The target is the thioredoxin domain of 5'-adenylylsulfate reductase-like 2 from rice (Oryza sativa subsp. japonica). The site spans loops, strands and helices, and includes a group of acidic residues, an arginine-rich stretch and a tryptophan.

Target sequence: GDAAPVCTRPSAAEAIVGSPEACRSPLRRPLGVTEGDDAILARAVNLLHANKEDFAAVLFYASWCPFSQECRLRFEKLACIFPTIRHLAIEESTVRLRTRYRYGIHGYPTLFLINSTVRVRYHGPRTVKSLAAFYNDVSG

Starting antibody Fv: VH: DVQLQESGPSLVKPSQTLSLTCSVTGDSISDNQWSWIRKFPGNRLEYMGFVDYDGNTYYNPSLKSRISITRDTSKNQYYLDLNSVTTEDTATYYCANRAGPYWGQGTLVTVSA VL: DIVLTQSPATLSVTPGNSVSLSCRASQSIYLSLHWYQQKSHESPRLLIKYRSQRLSGIPSRFSGSGSGTDFTLSINSVETEDFGMYFCQQVFSLVRTFGGGTKLEIK

Computed backbone of the complex, before any changes:
């Protein structure tokens, strides 16, 4: 399929806000997604390296980017489907440039599944079905 | 330990340019994005604009013809210039990182004849 | 332009009681709302990001809720150090905007 579109720089164009479907989870933690920053990301990576957690899903997104906002909503659904995977959403304004380089972030959204040894970037369509397949393929 | 400090004149005459400096320690200014915010008498906050990693600037439309934000990565400083000020520009001016947890102490700038 | 309307403008409370501060956005901003506190002669202090994520060092009596257009900051058992101004900020659009503020004062 076609590569999903990304935002590389802020623009005057604004996304059309649809009626996004959020996961209706009974969990006390709303939808299981944590809004993070560089510090929260570093702590999550340390837990993976210490083998205290198996996987984390990390979504780098931009609040000004319509593709990011749509992906953010689907990420919430994935957190409900895969509650054993920590889900971190990291808005671009909280990311230091060195982290952007370390993760090779050239546009938004950018999604990774990370374990103690590897970091797998997602390149496919941003449907819940395709993302869930990716999670299953990477995490087994 | 990121610290931000505003500096500049506390009194500016109408029609002149208000110029402020933000000095940053504990972080490289090229590693982050930086904003200017002001607080008017009466406790109204206004986000003025920011500069990104590449030096690109994004301004509040209400100020876009008058505002300039620049930076000097070698001095680890960034700057606000606000042209053609009036008494309505009297405010406390803050520098802050764009994400919001780090703020300077603020500097009151009064515009009066 | 995303306009944030805070209410009430002033809220008088006896320490120990609980309060709720309202912020309403002119369009859906999903979860993209921050809450700041500003005491006299201090810089704004970020309390809560993205509706509900308390920053490190912020007491648990502060909590945020809501989504879309209607947001609430709750303070359980207000303490004397909590008095001051509270601002919401939308972080949905590139150029952010603040609400007009709520002054929390001793009754």
């Amino acid at each position: 399929g076609d590569a999903a579109p990304v935002c590389t720089r802020p623009s005057a164009a604004e996304a059309i806000v649809g009626s996004p479907e959020a996961c209706r989870s009974p969990l006390r933690r709303p939808l299981g997604v944590t809004e993070g920053d560089d510090a929260i990301l570093a702590r999550a990576v340390n837990l993976l390296h210490a083998n205290k957690e198996d996987f984390a899903a990390v979504l780098f997104y931009a609040s000004w980017c319509p593709f990011s906002q749509e992906c953010r909503l689907r990420f919430e659904k994935l957190a409900c489907i895969f509650p054993t995977i920590r889900h971190l959403a990291i808005e671009e304004s909280t990311v230091r440039l060195r982290t952007r380089y370390r993760y090779g972030i050239h546009g938004y959204p950018t999604l990774f599944l990370i374990n103690s040894t590897v970091r797998v970037r997602y390149h496919g369509p941003r449907t819940v079905k395709s993302l869930a397949a990716f999670y299953n393929d990477v995490s087994g | 330990d990121v610290q931000l400090q505003e500096s500049g004149p506390s009194l500016v005459k109408p029609s002149q340019t208000l110029s402020l400096t933000c000095s940053v320690t504990g972080d490289s200014i090229s590693d982050n994005q930086w904003s200017w915010i002001r607080k008017f008498p009466g406790n109204r906050l206004e986000y003025m604009g920011f500069v990104d990693y590449d030096g690109n600037t994004y301004y509040n439309p209400s100020l876009k013809s008058r505002i300039s934000i620049t930076r000097d990565t070698s001095k680890n400083q960034y700057y606000l210039d606000l042209n053609s000020v009036t008494t309505e520009d009297t405010a406390t001016y803050y520098c802050a990182n764009r994400a919001g947890p780090y703020w300077g102490q603020g500097t009151l700038v009064t515009v009066s004849a | 332009d995303i306009v944030l309307t805070q209410s009430p403008a002033t809220l008088s409370v006896t320490p120990g009681n609980s309060v709720s501060l309202s912020c309403r956005a002119s369009q859906s901003i999903y979860l993209s709302l921050h809450w700041y506190q500003q005491k006299s002669h201090e810089s704004p202090r970020l309390l809560i990001k993205y509706r509900s994520q308390r920053l490190s060092g912020i007491p648990s009596r502060f909590s945020g809720s809501g989504s879309g257009t209607d947001f609430t900051l709750s303070i359980n058992s207000v303490e004397t150090e909590d008095f001051g101004m509270y601002f919401c900020q939308q972080v949905f659009s590139l150029v952010r905007t603040f609400g007009g503020g709520t002054k929390l004062e001793i009754k």

Binder residues are marked HC (heavy chain) or LC (light chain), and unmarked residues belong to the target. Numbering runs sequentially along each chain, without an antibody scheme. Every structure and every change in binding described here is computed, and none has been checked by measurement. Each trial alters the working design, the best one so far.

HC Asn56, in CDR-H2, only grazes Arg9. Does HC N56S raise predicted binding? It doesn't; binding is about flat, and the starting design stays. The serine forms a hydrogen bond to Arg9, but this may do little more than replace one with water.

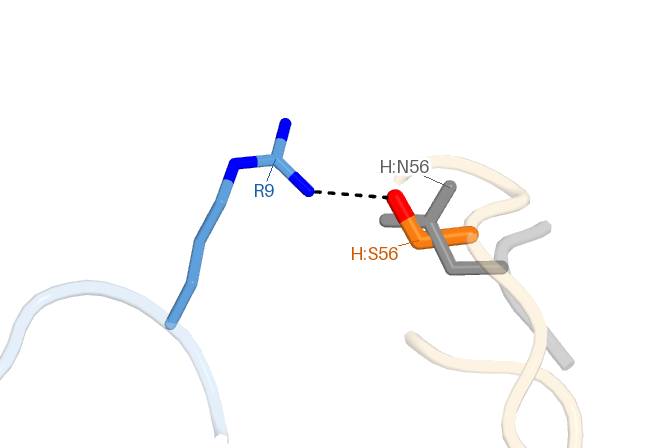
HC N56S beside Arg9, with the old side chain gray, the new one orange and the target blue. Each close-up shows one of several predicted models, with close polar atoms joined by dashes; the text counts only contacts that most of the models share.

LC Tyr50, in CDR-L2, rests against Glu35 and Glu91. Is LC Y50F predicted to bind worse than the working design? No, it's better, and the mutation is kept. Phenylalanine retains both contacts and adds Thr94. Losing the hydroxyl may let the ring settle in without the cost of stripping water from a polar group.

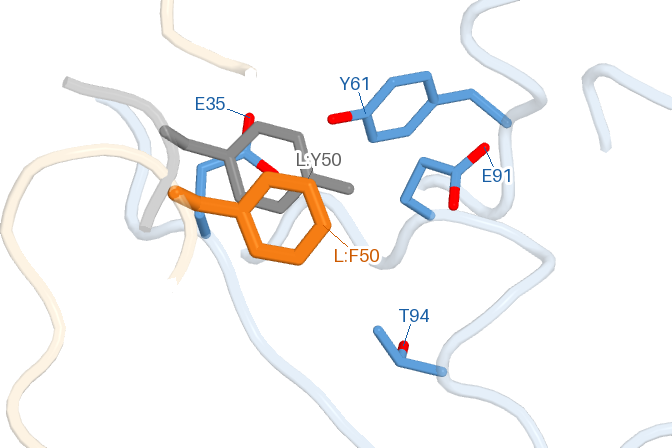
LC Y50F with Glu35, Tyr61, Glu91 and Thr94.

LC Gln53, in CDR-L2, lies against Glu35 and hydrogen-bonds to its backbone, while LC Val95, in CDR-L3, has no lasting target contact. Is LC Q53E with LC V95P better, worse or the same for predicted binding? Far worse, and both are dropped. The complex cannot be modelled reliably, so contacts offer no explanation. A new acid might repel Glu35, or proline might distort CDR-L3.

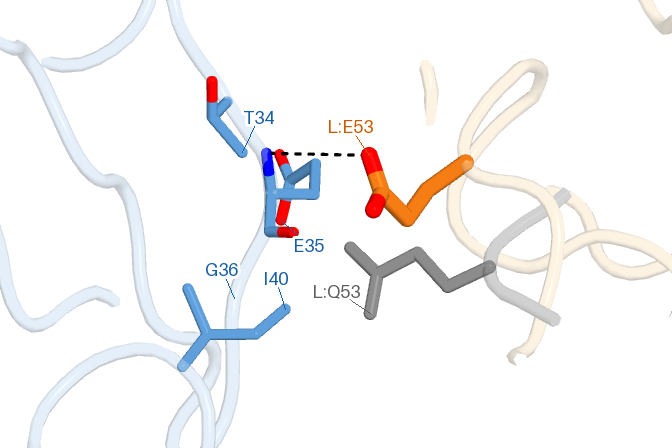
LC Q53E with Thr34, Glu35, Gly36 and Ile40.

HC Arg98, in CDR-H3, forms a salt bridge with Glu92 and leans on Ser93. Does HC R98N gain or lose predicted affinity? It loses a great deal, so arginine stays. Asparagine merely brushes Ser93, and the binder shifts, rearranging contacts on both chains. The salt bridge probably acts as an anchor that a short, neutral side chain cannot replace.

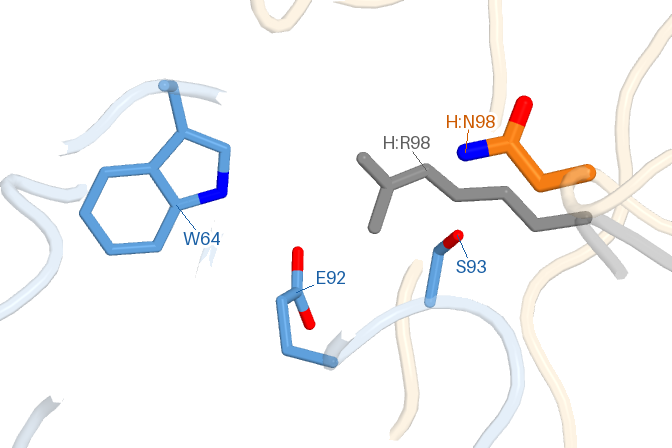
HC R98N with Trp64, Glu92 and Ser93.

LC Leu94, in CDR-L3, sits against Trp64. Is LC L94R a help, a hindrance or neither? A help to predicted binding, and it joins the working design. Arginine touches Pro10 as well as Trp64, and LC Tyr30 picks up Ile16. The longer side chain likely covers more surface while keeping its charged tip near water.

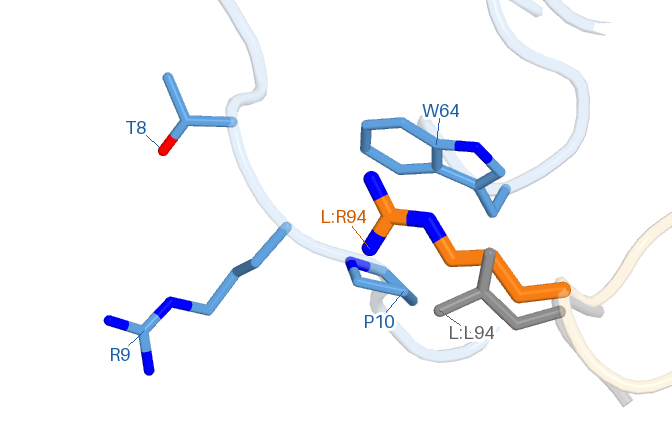
LC L94R with Arg9, Pro10 and Trp64, the old binder laid onto the new pose.

HC Asp31, in CDR-H1, forms salt bridges with the target's Arg96 and Arg98 and hydrogen-bonds to the backbone there. LC Phe92, in CDR-L3, touches Ala13 and Ser63 and shares a backbone hydrogen bond with Trp64. Does HC D31E with LC F92R raise predicted binding? It does, and both are carried forward.

The glutamate keeps the backbone bonds and the bridge to Arg98, though not the bridge to Arg96. The new arginine hydrogen-bonds to the backbone of Ala15 and Ser63 and reaches Gln69. Among other shifts, LC Arg96 gains a salt bridge with Glu91. The added polar contacts may explain the gain, but neither mutation can be credited alone.

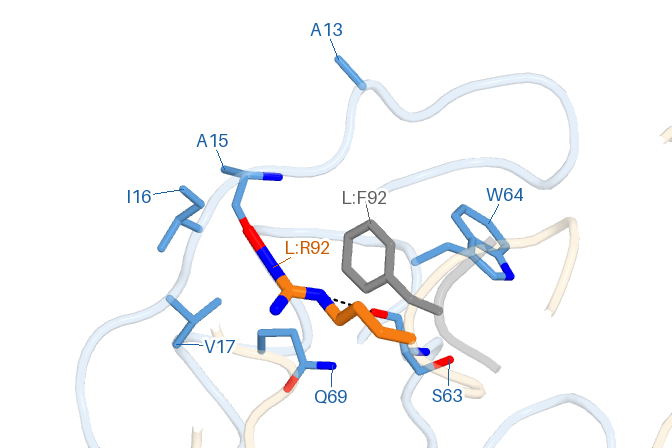
LC F92R with Ala13, Ala15, Ser63, Trp64 and Gln69.

LC Gln53 now only skims Thr34, Glu35 and Ile40. Is LC Q53A expected to bind worse than the working design? No, they're comparable, and glutamine stays. Alanine fits against Glu35 while a few CDR-L3 contacts lapse. The glutamine's amide appears to contribute little at this stage.

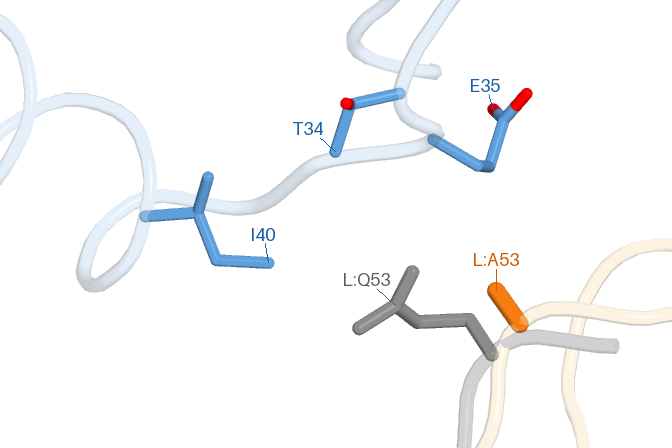
LC Q53A with Thr34, Glu35 and Ile40.

HC Tyr53, in CDR-H2, hydrogen-bonds to the backbone of Glu92 and Val95 and lies against Leu97 and Arg100. Is HC Y53P better, worse or the same for predicted binding? About the same, and it is not adopted. Proline keeps only the Leu97 contact, while HC Arg98 regains Ser93. The contacts do not explain why losing so much costs so little.

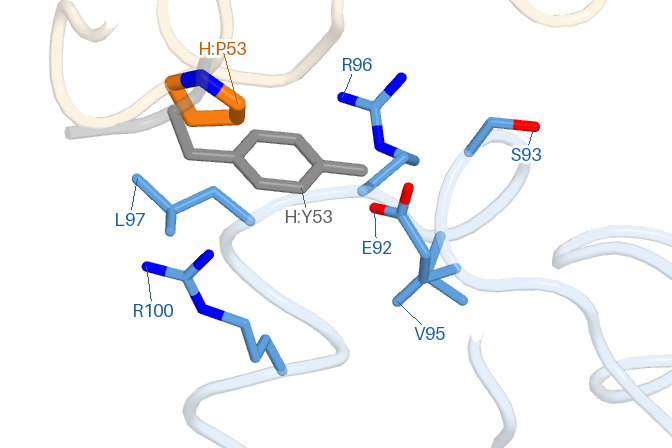
HC Y53P with Glu92, Val95, Leu97 and Arg100.

HC Glu31 lies along the target's Arg96 and Arg98, pairing with the latter's charge, and LC Phe50 touches Glu35, Glu91 and Thr94. Does HC E31R with LC F50T gain or lose predicted affinity? It loses heavily, and both are discarded. The new arginine puts positive charge beside two target arginines, and threonine reaches only Glu35. Repulsion and lost packing are both plausible causes, which this trial cannot separate.

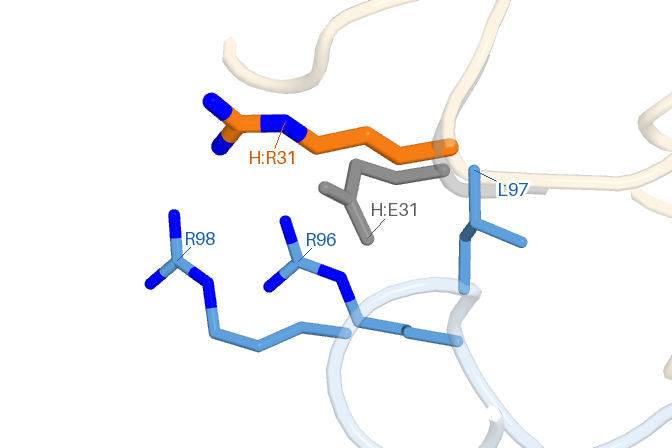
HC E31R with the target's Arg96, Leu97 and Arg98.

LC Leu31, in CDR-L1, scarcely reaches Arg72 and Glu76, and LC Val91, in CDR-L3, hydrogen-bonds through its backbone to Ser63. Is LC L31F with LC V91S a help, a hindrance or neither for modelled binding? Neither, really, so the working design stands. Phenylalanine settles on Arg72 and Leu73, but serine lacks the bond to Ser63 and LC Arg92 loses several contacts. The gains and losses may cancel.

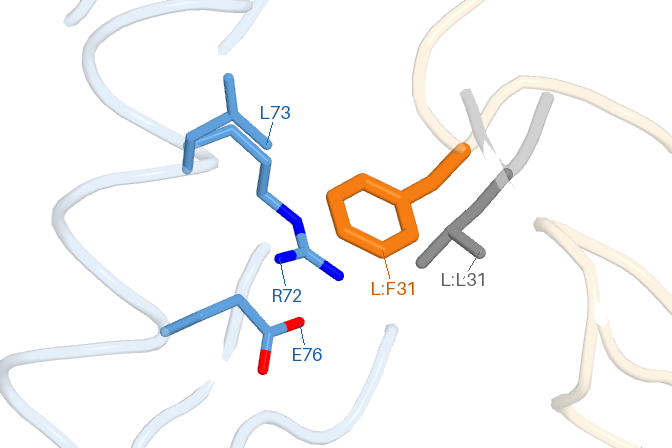
LC L31F with Arg72, Leu73 and Glu76.

LC Arg94 now hydrogen-bonds with Ser11 and Glu14 and rests on Trp64, while LC Phe50 still meets Glu35, Glu91 and Thr94. Does LC F50Y with LC R94N raise predicted binding? It doesn't; it lowers it, and neither is kept. Tyrosine gains a hydrogen bond to Glu91 but gives up Thr94, and asparagine touches only Pro10. Each mutation removes a residue that helped earlier, so both may contribute.

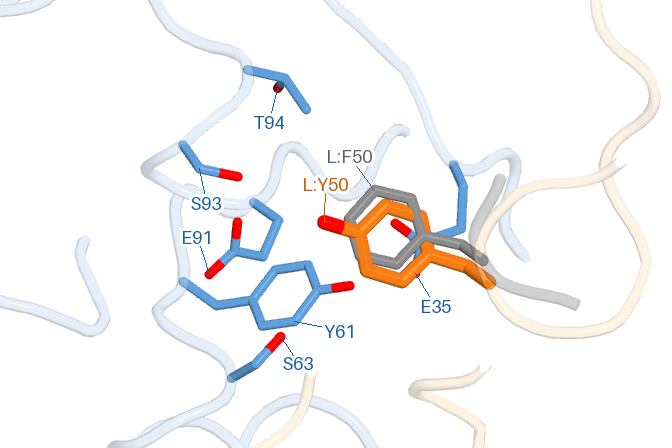
LC F50Y with Glu35, Tyr61, Glu91 and Thr94.

LC Tyr30, in CDR-L1, contacts Pro20 and Leu73. Is LC Y30F predicted to bind worse than the working design? No, they're comparable, and tyrosine remains. Phenylalanine holds on to Leu73 and trades Pro20 for Arg72, which suggests that the hydroxyl matters little here.

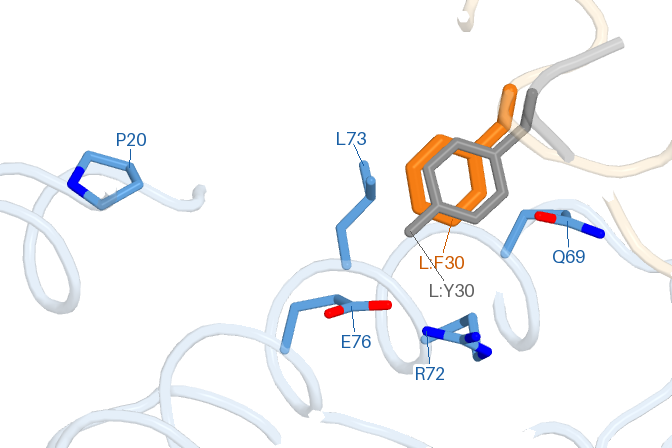
LC Y30F with Pro20, Arg72 and Leu73.

HC Glu31 has its salt bridge to the target's Arg98 and hydrogen-bonds to the backbone of Leu97 and Arg98. Does HC E31I gain or lose predicted affinity? It loses by a wide margin, so glutamate stays. Isoleucine lies against Arg96 and Leu97 and preserves the backbone-to-backbone bond, but its side chain can form neither salt bridges nor hydrogen bonds. The bridge from LC Arg96 to Glu91 also goes. As the only mutation in this trial, it is good evidence that the carboxylate matters.

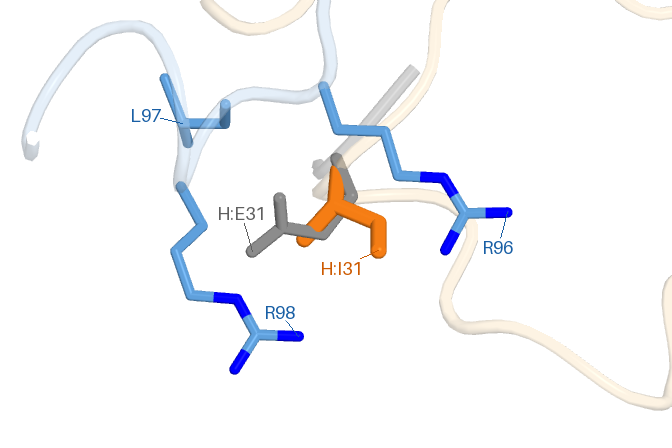
HC E31I with the target's Arg96, Leu97 and Arg98.

HC Asp54, in CDR-H2, forms a salt bridge with Arg100, and LC Phe50 covers Glu35, Glu91 and Thr94. Is HC D54R with LC F50N a help, a hindrance or neither? A hindrance to predicted binding, and both are dropped. Arginine brings a like charge close to Arg100, and asparagine retains only Glu35. Either the reversed charge or the missing ring could be responsible.

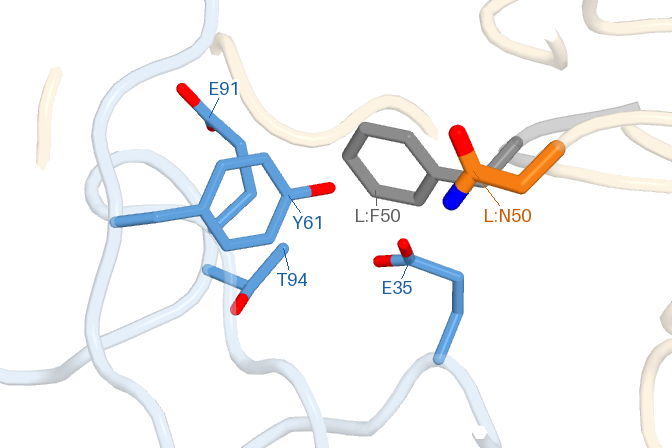
LC F50N with Glu35, Tyr61, Glu91 and Thr94.

The best design overall carries HC D31E, LC Y50F, LC F92R and LC L94R. It is predicted to bind far better than the starting Fv, and its interface is modelled with confidence.

Final sequence: VH: DVQLQESGPSLVKPSQTLSLTCSVTGDSISENQWSWIRKFPGNRLEYMGFVDYDGNTYYNPSLKSRISITRDTSKNQYYLDLNSVTTEDTATYYCANRAGPYWGQGTLVTVSA VL: DIVLTQSPATLSVTPGNSVSLSCRASQSIYLSLHWYQQKSHESPRLLIKFRSQRLSGIPSRFSGSGSGTDFTLSINSVETEDFGMYFCQQVRSRVRTFGGGTKLEIK

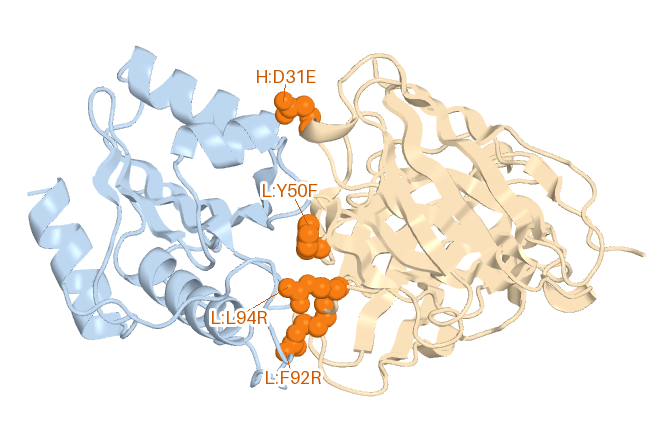
The whole final complex, target pale blue and binder pale orange, with the side chains that differ from the start as orange spheres.

Against this target, the predictions favor matching charges patch by patch. The clearest needs are an acid at HC 31, facing the target's Arg96 and Arg98, and an arginine at HC 98, facing Glu92. Further salt bridges, never tested in isolation, join HC Asp27 to Arg96, HC Asp54 to Arg100, LC Lys49 to Asp37 and LC Arg96 to Glu91.

On the light chain, the predictions favor phenylalanine at LC 50, against Glu35, Glu91 and Thr94, and arginine at LC 94, beside Trp64. Arginine at LC 92 also fits, though its benefit is seen only in a pair. HC 53, HC 56, LC 30 and LC 53 each tolerate an uncharged replacement without gain.

The changes to avoid are those that remove the charge at HC 31 or HC 98. Paired mutations also cast suspicion on arginine at HC 31 or HC 54, small polar residues at LC 50, and glutamate at LC 53 combined with proline at LC 95.